Designing a minibinder against an archaeal DUF2283 protein

A phenylalanine sits in the middle of the site on this archaeal DUF2283 domain-containing protein, on a β-strand beside a tyrosine. Around this aromatic pair lie acidic and small polar side chains, and a neighboring loop carries lysine and arginine. The binder, a 92-residue miniprotein, meets this surface mainly with its second and third helices.

Target sequence: MKDFDFSYDKVNDDLFMYYPKSRSKGSVEIGNIILDYNAKKEIVAIQLLNASRLIKDMLVDEKIDMKLFLASLTACKVNIKTDNSLTTIRFYLTTASKEIMPVLSMPILMRSSPALACA

Starting binder: MSLEKAKKLFKEVKKLLEEVGVEVEELEVYEDENGNVVVYIELPDDYEPYAEVVEPRTAVRILSQILVAEGLTPEQIQEAKSKLYEFIRENQ

The two are predicted to dock like this:
């Protein structure tokens, strides 16, 4: 589990989470999710577009003003697990009063990024 | 995105980078032999230039990548991205 730096643009509903110690060498875009990969094919940045809706859809039965929650973030941690068929990203998003743990699961992608396709 | 829109957009990316002290050594936006609009950005001490086919989100992503690599703070990155989004909205 890694501490990610983050920024949330409330006007554009754009949540950008990134690991500052590693440079992106390529990216893949899947709907409203952009994943950046380093030279070792590790995920080093995650950008969520329409982030409040996307995160709310990852949660079960949560009544949260998600834009306000994201604007109040104090910490972001990310745990990424990849097996033979699936990438699972668990977010730990913390404010002063609450933590949520949305989970994103996606198939391993063999598309437009040559580096990703070779993994 | 048309070549002319991409040139205008990446000129703004260069301006935003320079405002926070990131020097851009070379910026080219051109159409390749297959009709793709391509951006090429070279920074002074960078061993690998940023070279990509331009898609709707390419400018915001490249701005973010460069600012992260240059060690800017999350607040500085958010401010620059917000300015770029505002530019995009005003120039649709």
């Amino acid at each position: 589990m890694k501490d990610f730096d983050f920024s949330y643009d409330k006007v554009n509903d754009d949540l950008f989470m990134y690991y500052p110690k590693s440079r992106s060498k390529g990216s893949v875009e899947i709907g409203n999710i952009i994943l950046d990969y380093n030279a070792k094919k590790e995920i080093v940045a995650i950008q969520l577009l329409n982030a409040s809706r996307l995160i709310k859809d990852m949660l079960v039965d949560e009544k949260i003003d998600m834009k306000l929650f994201l604007a109040s973030l104090t910490a972001c941690k990310v745990n990424i697990k990849t097996d033979n068929s699936l990438t699972t990203i668990r977010f730990y998003l913390t404010t002063a009063s609450k933590e949520i743990m949305p989970v994103l699961s996606m198939p391993i992608l063999m598309r437009s990024s040559p580096a990703l396709a070779c993994a | 995105m048309s070549l002319e829109k991409a040139k205008k957009l990446f000129k703004e990316v260069k301006k935003l980078l320079e405002e926070v002290g990131v020097e851009v050594e070379e910026l080219e936006v051109y159409e390749d032999e297959n009709g793709n609009v391509v951006v090429y950005i070279e920074l002074p001490d960078d061993y690998e230039p940023y070279a990509e086919v331009v898609e709707p989100r390419t400018a915001v992503r490249i701005l973010s990548q460069i600012l992260v690599a240059e060690g800017l703070t999350p607040e500085q990155i958010q401010e620059a991205k917000s300015k770029l989004y505002e530019f995009i909205r005003e120039n649709q």

All structures here are models, and every gain or loss in binding comes from calculation rather than experiment. Each step makes a mutation in the reference, the best design up to that point, and is compared with it.

1. R57A decreases predicted affinity. In the starting design, Arg57 on the binder's helix 2 forms a salt bridge with the target's Glu29, hydrogen-bonds to the backbone of Gly31, and lies against Ile34 and Leu49. Arginine suits such a mixed patch, with an aliphatic stem for the hydrophobic residues and a charged tip for the polar groups. Alanine offers neither, and the variant cannot be placed reliably on the target.

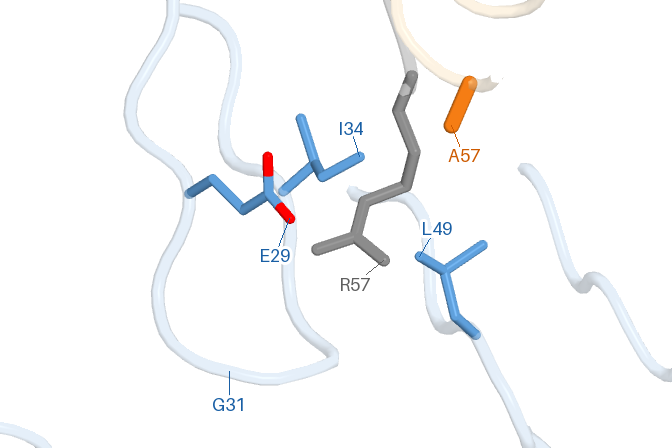
R57A overlaid on the earlier pose near the target's Glu29, Gly31, Ile34 and Leu49, with the old side chain in gray, the new one in orange and target residues in blue. Each close-up shows one of several predicted models, with close polar atoms joined by dashes; the description keeps to bonds found in a majority of the models.

2. Y85L is disfavored by the calculation. The binder's Tyr85, on helix 3, rests against the target's Asn12 and Asp14 and hydrogen-bonds to the latter. Leucine keeps some bulk but has no flat ring and no donor for the carboxylate, which probably makes it a poor partner for this polar patch. The model leaves its binding mode uncertain.

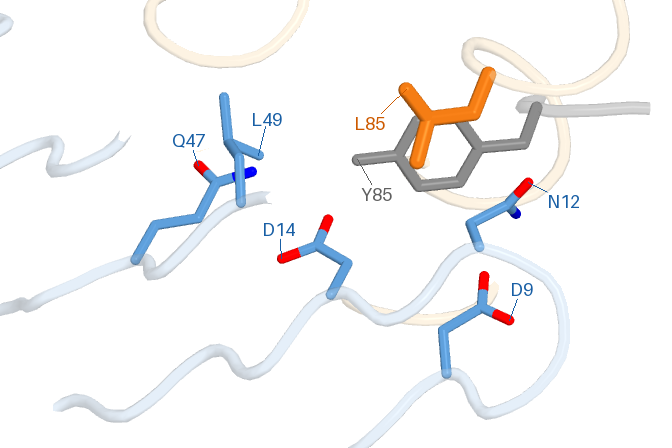
Y85L with the target's Asp9, Asn12, Asp14, Gln47 and Leu49.

3. With D46L, predicted affinity decreases. Asp46 lies in a binder loop and forms a salt bridge with the target's Arg23. Leucine is of similar size but uncharged, so the likely cost is the loss of that pairing. No dependable pose emerges, and the starting design remains the reference.

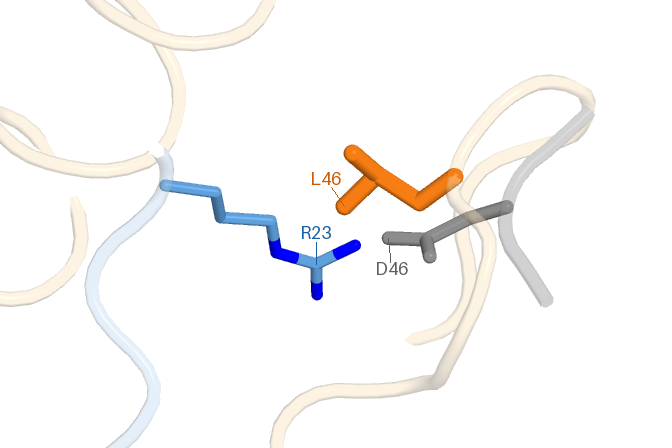
D46L superimposed on the earlier pose, beside the target's Arg23.

4. The calculation disfavors R61L. Arg61, one turn along helix 2 from Arg57, both leans on and hydrogen-bonds to the target's Ser27. Leucine could supply nonpolar contact but cannot make the hydrogen bond, which suggests that the polar end of the arginine matters. The complex is too uncertain to show where the leucine would sit.

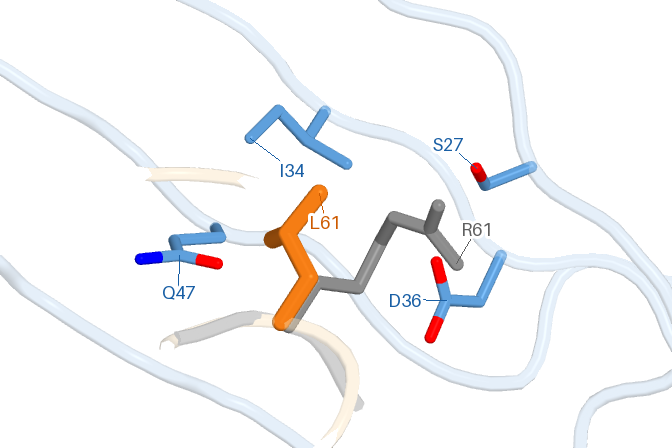
R61L laid over the earlier pose, with the target's Ser27, Ile34, Asp36 and Gln47.

5. E55S increases predicted affinity by a large margin. Neither glutamate nor serine at this binder loop position makes a lasting contact with the target, yet the binder settles into a different pose. Its Gln65 gains a hydrogen bond to the target's Ser27, while its Val68 now rests against the target's Lys21 and forms a backbone-to-backbone hydrogen bond with it. The effect thus seems indirect. Removing a negative charge in the vicinity of the target's Glu29 may help, or serine may change how the loop lies. E55S is carried forward.

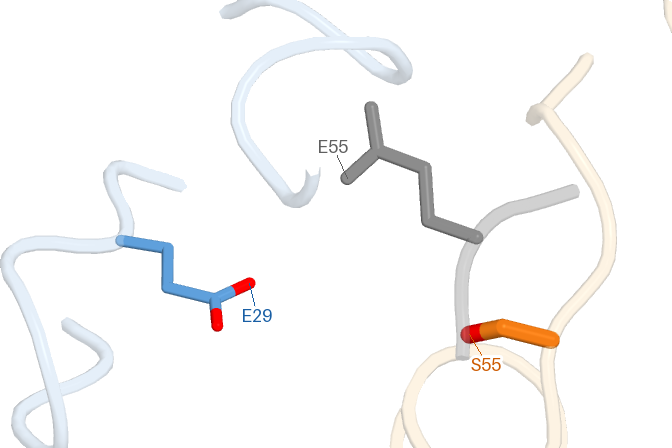
E55S and the target's Glu29.

6. S82R lowers predicted affinity. Ser82, on the binder's helix 3, only grazes the target's Asp9 in the new reference. An arginine near an aspartate could in principle form a salt bridge, but Arg82 makes the same marginal contact and no more. The contacts do not account for the loss, though they show that a nearby opposite charge does not guarantee an ion pair.

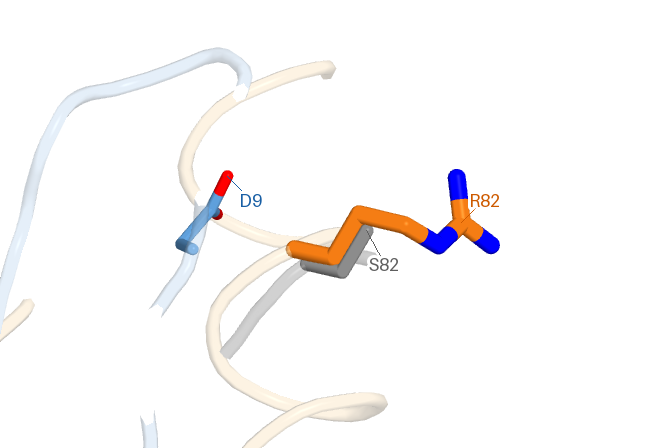
S82R next to the target's Asp9.

7. D45A brings a large decrease in predicted affinity. In the current pose, the binder's loop residue Asp45 forms a salt bridge with the target's Arg23, whereas Ala45 has no persistent contact with the target. Together with step 3, this suggests that Arg23 needs an acidic partner from this loop.

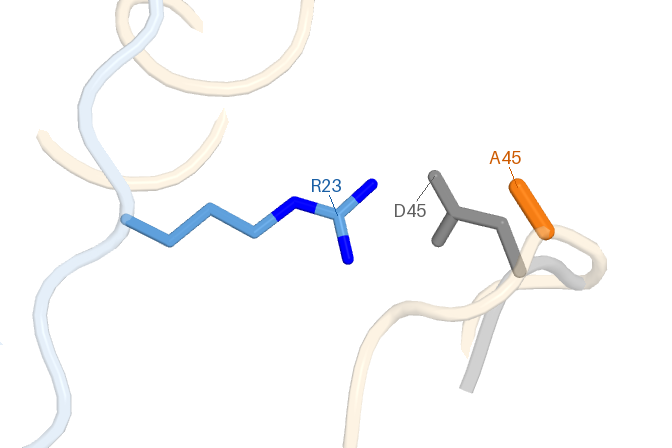
D45A beside the target's Arg23.

8. Y50E is favored by the calculation. Tyr50, on the binder's third strand, lies against the target's Gly26 in the reference, and the glutamate gives up that contact without forming a stable one of its own. Direct contacts therefore do not explain the gain. Extra negative charge may suit the target's basic stretch around Arg23 and Lys25, or the ring may have been an awkward fit. The reference becomes E55S+Y50E.

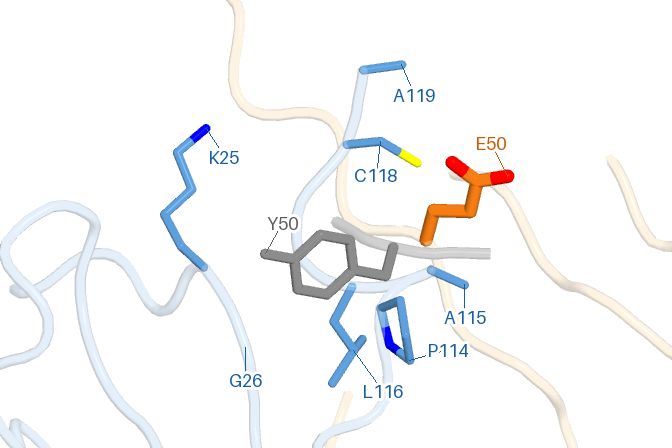
Y50E with the target's Lys25, Gly26 and C-terminal residues including Leu116 and Cys118.

9. Predicted affinity decreases with K81A. Lys81 reaches from the binder's helix 3 to form a salt bridge with the target's Asp14, and alanine loses touch with the target. The pose also moves, and over on helix 2, Arg57 loses its salt bridge to the target's Glu29 and its hydrogen bonds to Gly31 and Asn32. The lysine appears to help hold the whole binder in register.

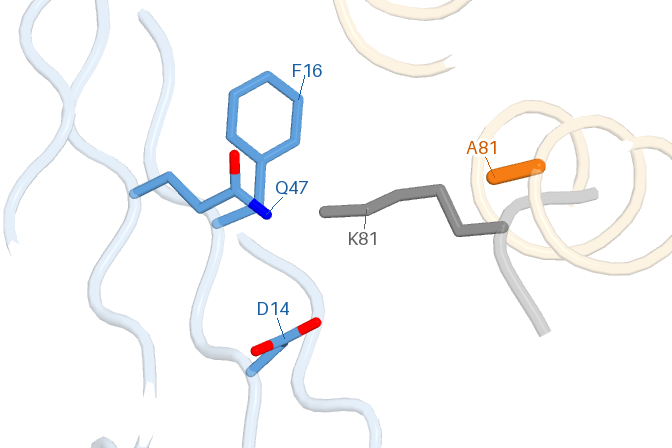
K81A with the target's Asp14, Phe16 and Gln47.

10. R61F is strongly disfavored by the calculation. The phenylalanine spreads over the target's Ser27, Ile34, Asp36 and Gln47, and the binder's Ala69 picks up a contact with the target's Arg23. However, the hydrogen bond from Arg61 to Ser27 is gone, and a nonpolar ring now covers mostly polar groups, including a carboxylate. As with leucine in step 4, hydrophobic surface seems unable to replace a hydrogen-bond donor here.

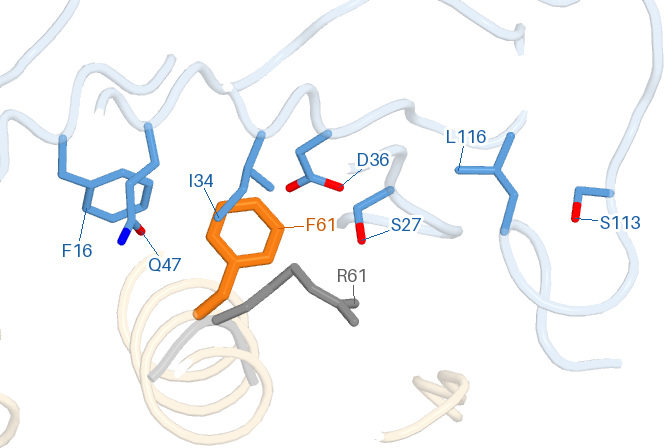
R61F among target residues including Phe16, Ser27, Ile34, Asp36 and Gln47.

11. For V68I, predicted affinity falls sharply. Val68, on the binder's helix 2, nestles against the target's Phe16, Tyr18, Lys21 and Ser22. Isoleucine keeps these partners and the backbone hydrogen bond to Lys21, but the binder is displaced. Its Gln78 gains a hydrogen bond to the target's Ser7, while Arg57 loses those to Gly31 and Asn32, and Arg61 the one to Ser27. The space is probably already full with valine, so that an extra methylene levers the helix out of position.

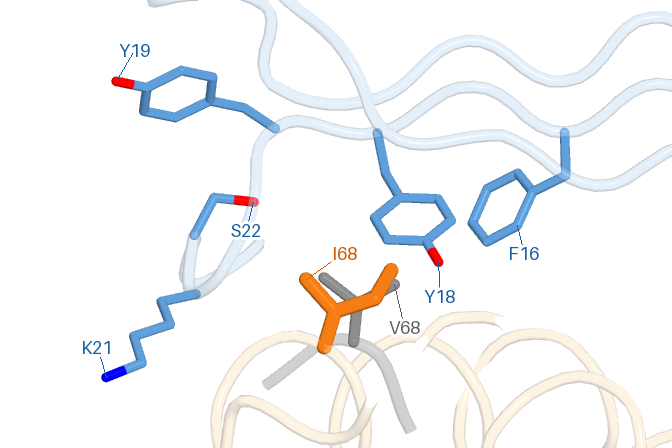
V68I with the target's Phe16, Tyr18, Tyr19, Lys21 and Ser22.

12. Y85S causes a steep decrease in predicted affinity, and the model cannot settle on a binding mode. Serine retains a hydroxyl, but it is presumably too short to reach the target's Asp14 or to cover Asn12 as the binder's tyrosine does. Read alongside step 2, this suggests that neither moderate bulk nor a polar group is enough alone.

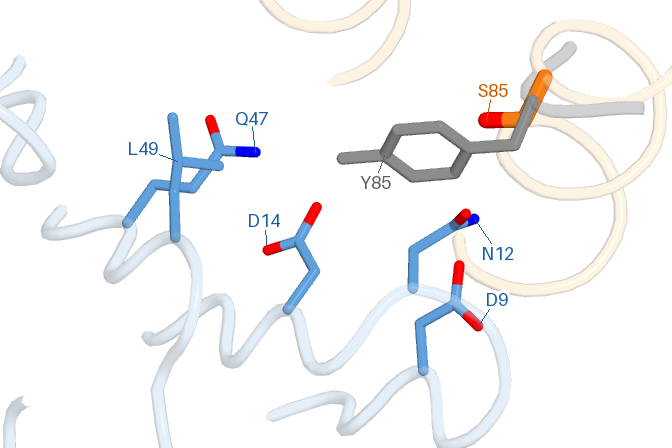
Y85S with the target's Asp9, Asn12, Asp14, Gln47 and Leu49.

13. The calculation strongly disfavors D45Y. The binder's Asp45 now holds the target's Arg23 by a backbone hydrogen bond as well as the salt bridge. Tyrosine can stack on arginine, but here it finds no stable contact. The binder's Gln65 and Val68 also lose the interactions with Ser27 and Lys21 gained in step 5, and added packing of Arg57 on the target's Glu29 does not compensate. Since small and large replacements both fare badly, the carboxylate is probably what counts.

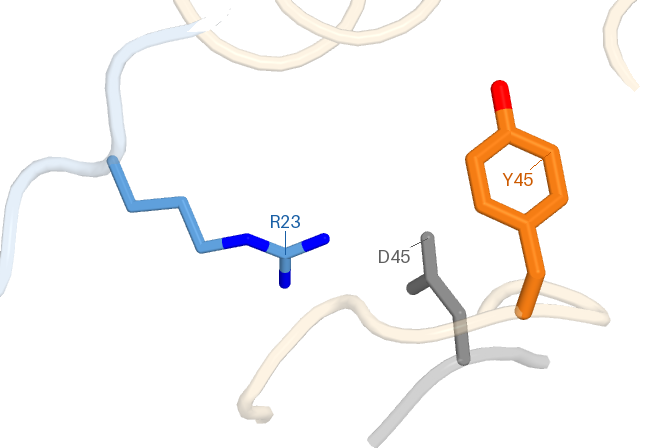
D45Y beside the target's Arg23.

14. Y85W increases predicted affinity. Tryptophan still lies against the target's Asn12 and still hydrogen-bonds to Asp14, although it no longer packs against that aspartate. Further back along helix 3, the binder's Gln78 gains contact with the target's Asp9, and Lys81 a hydrogen bond to Gln47. Like tyrosine, and unlike leucine or serine, tryptophan combines a broad ring with a donor, and its shape may seat the helix better. The reference is now E55S+Y50E+Y85W.

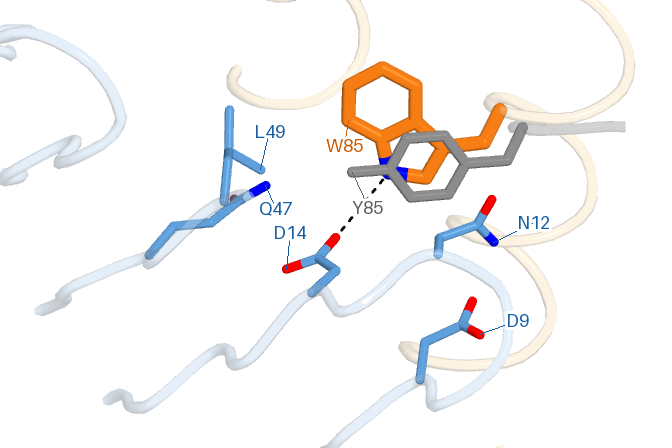
Y85W with the target's Asp9, Asn12, Asp14, Gln47 and Leu49.

15. With T73M, predicted affinity decreases greatly. Thr73, in the binder loop leading into helix 3, only brushes the target's Tyr18, and methionine does no better. The binder's Lys81 loses its hydrogen bond to the target's Gln47, a modest change for so large a penalty. Threonine just before a helix often caps its N-terminus, so losing such a cap could unsettle helix 3, though the contacts cannot confirm this.

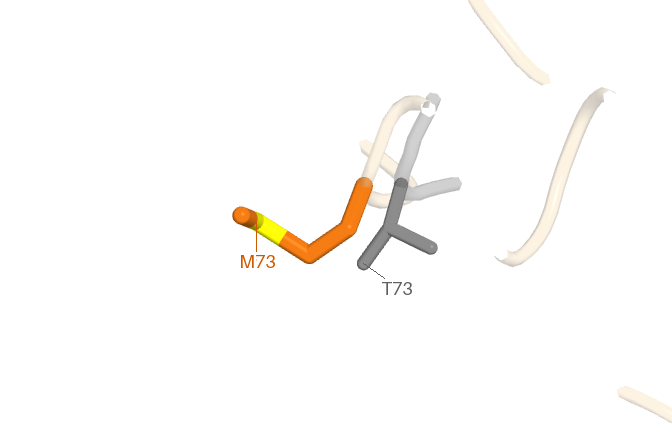
T73M, with no target residue close enough to be drawn.

16. I77M is heavily disfavored by the calculation. The binder's Ile77, on helix 3, sits against the target's Phe16 and Tyr18, as does the methionine. Elsewhere, the binder's Asp45, Tyr47 and Lys81 lose hydrogen bonds to the target's Arg23, Ser24 and Gln47 respectively, while Arg57 gains packing on Glu29. The branched, more rigid isoleucine probably sets the spacing over the aromatic pair better than a flexible methionine can.

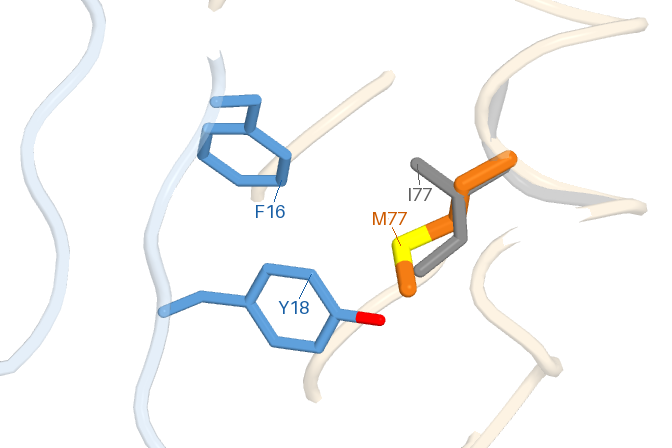
I77M against the target's Phe16 and Tyr18.

The best design overall is the one from step 14, E55S+Y50E+Y85W. Its predicted affinity is far higher than that of the starting design, and its interface is modelled with confidence.

Final binder: MSLEKAKKLFKEVKKLLEEVGVEVEELEVYEDENGNVVVYIELPDDYEPEAEVVSPRTAVRILSQILVAEGLTPEQIQEAKSKLWEFIRENQ

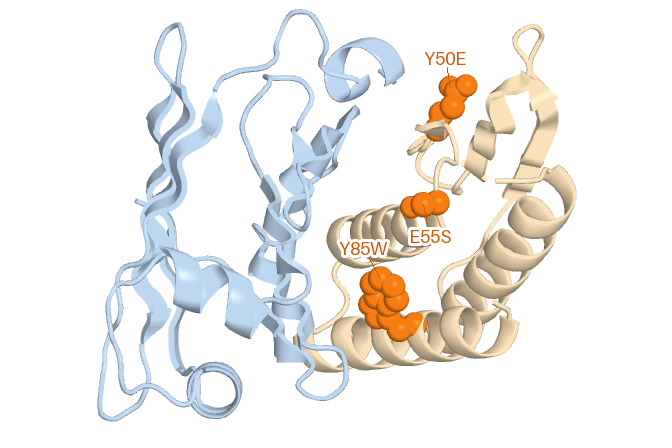
The final complex, with the target in pale blue, the binder in pale orange and the side chains that differ from the start as orange spheres.

For this target, the predictions favor a closely fitted hydrophobic center surrounded by specific polar contacts. The target's Phe16 and Tyr18 are best covered by compact, branched side chains, valine at binder position 68 and isoleucine at 77. Around them, the calculation prefers Arg57 for the target's Glu29 and Gly31, Arg61 for Ser27, and Lys81 for Asp14 and Gln47. Position 85 calls for an aromatic ring that can donate a hydrogen bond to the target's Asp14, with tryptophan ahead of tyrosine. The target's Arg23 wants acidic residues in the facing binder loop, above all Asp45 in the final pose. The binder's Tyr47, Ser64, Gln65, Gln78 and Arg89 also contact the target but were not varied.

The changes to avoid, by these predictions, are replacing the charged contacts with uncharged side chains, lengthening the side chains over the aromatic pair, and putting longer residues in place of Thr73 or Ser82. Positions with no lasting target contact also deserve attention, since Ser55 and Glu50 are both favored without making one.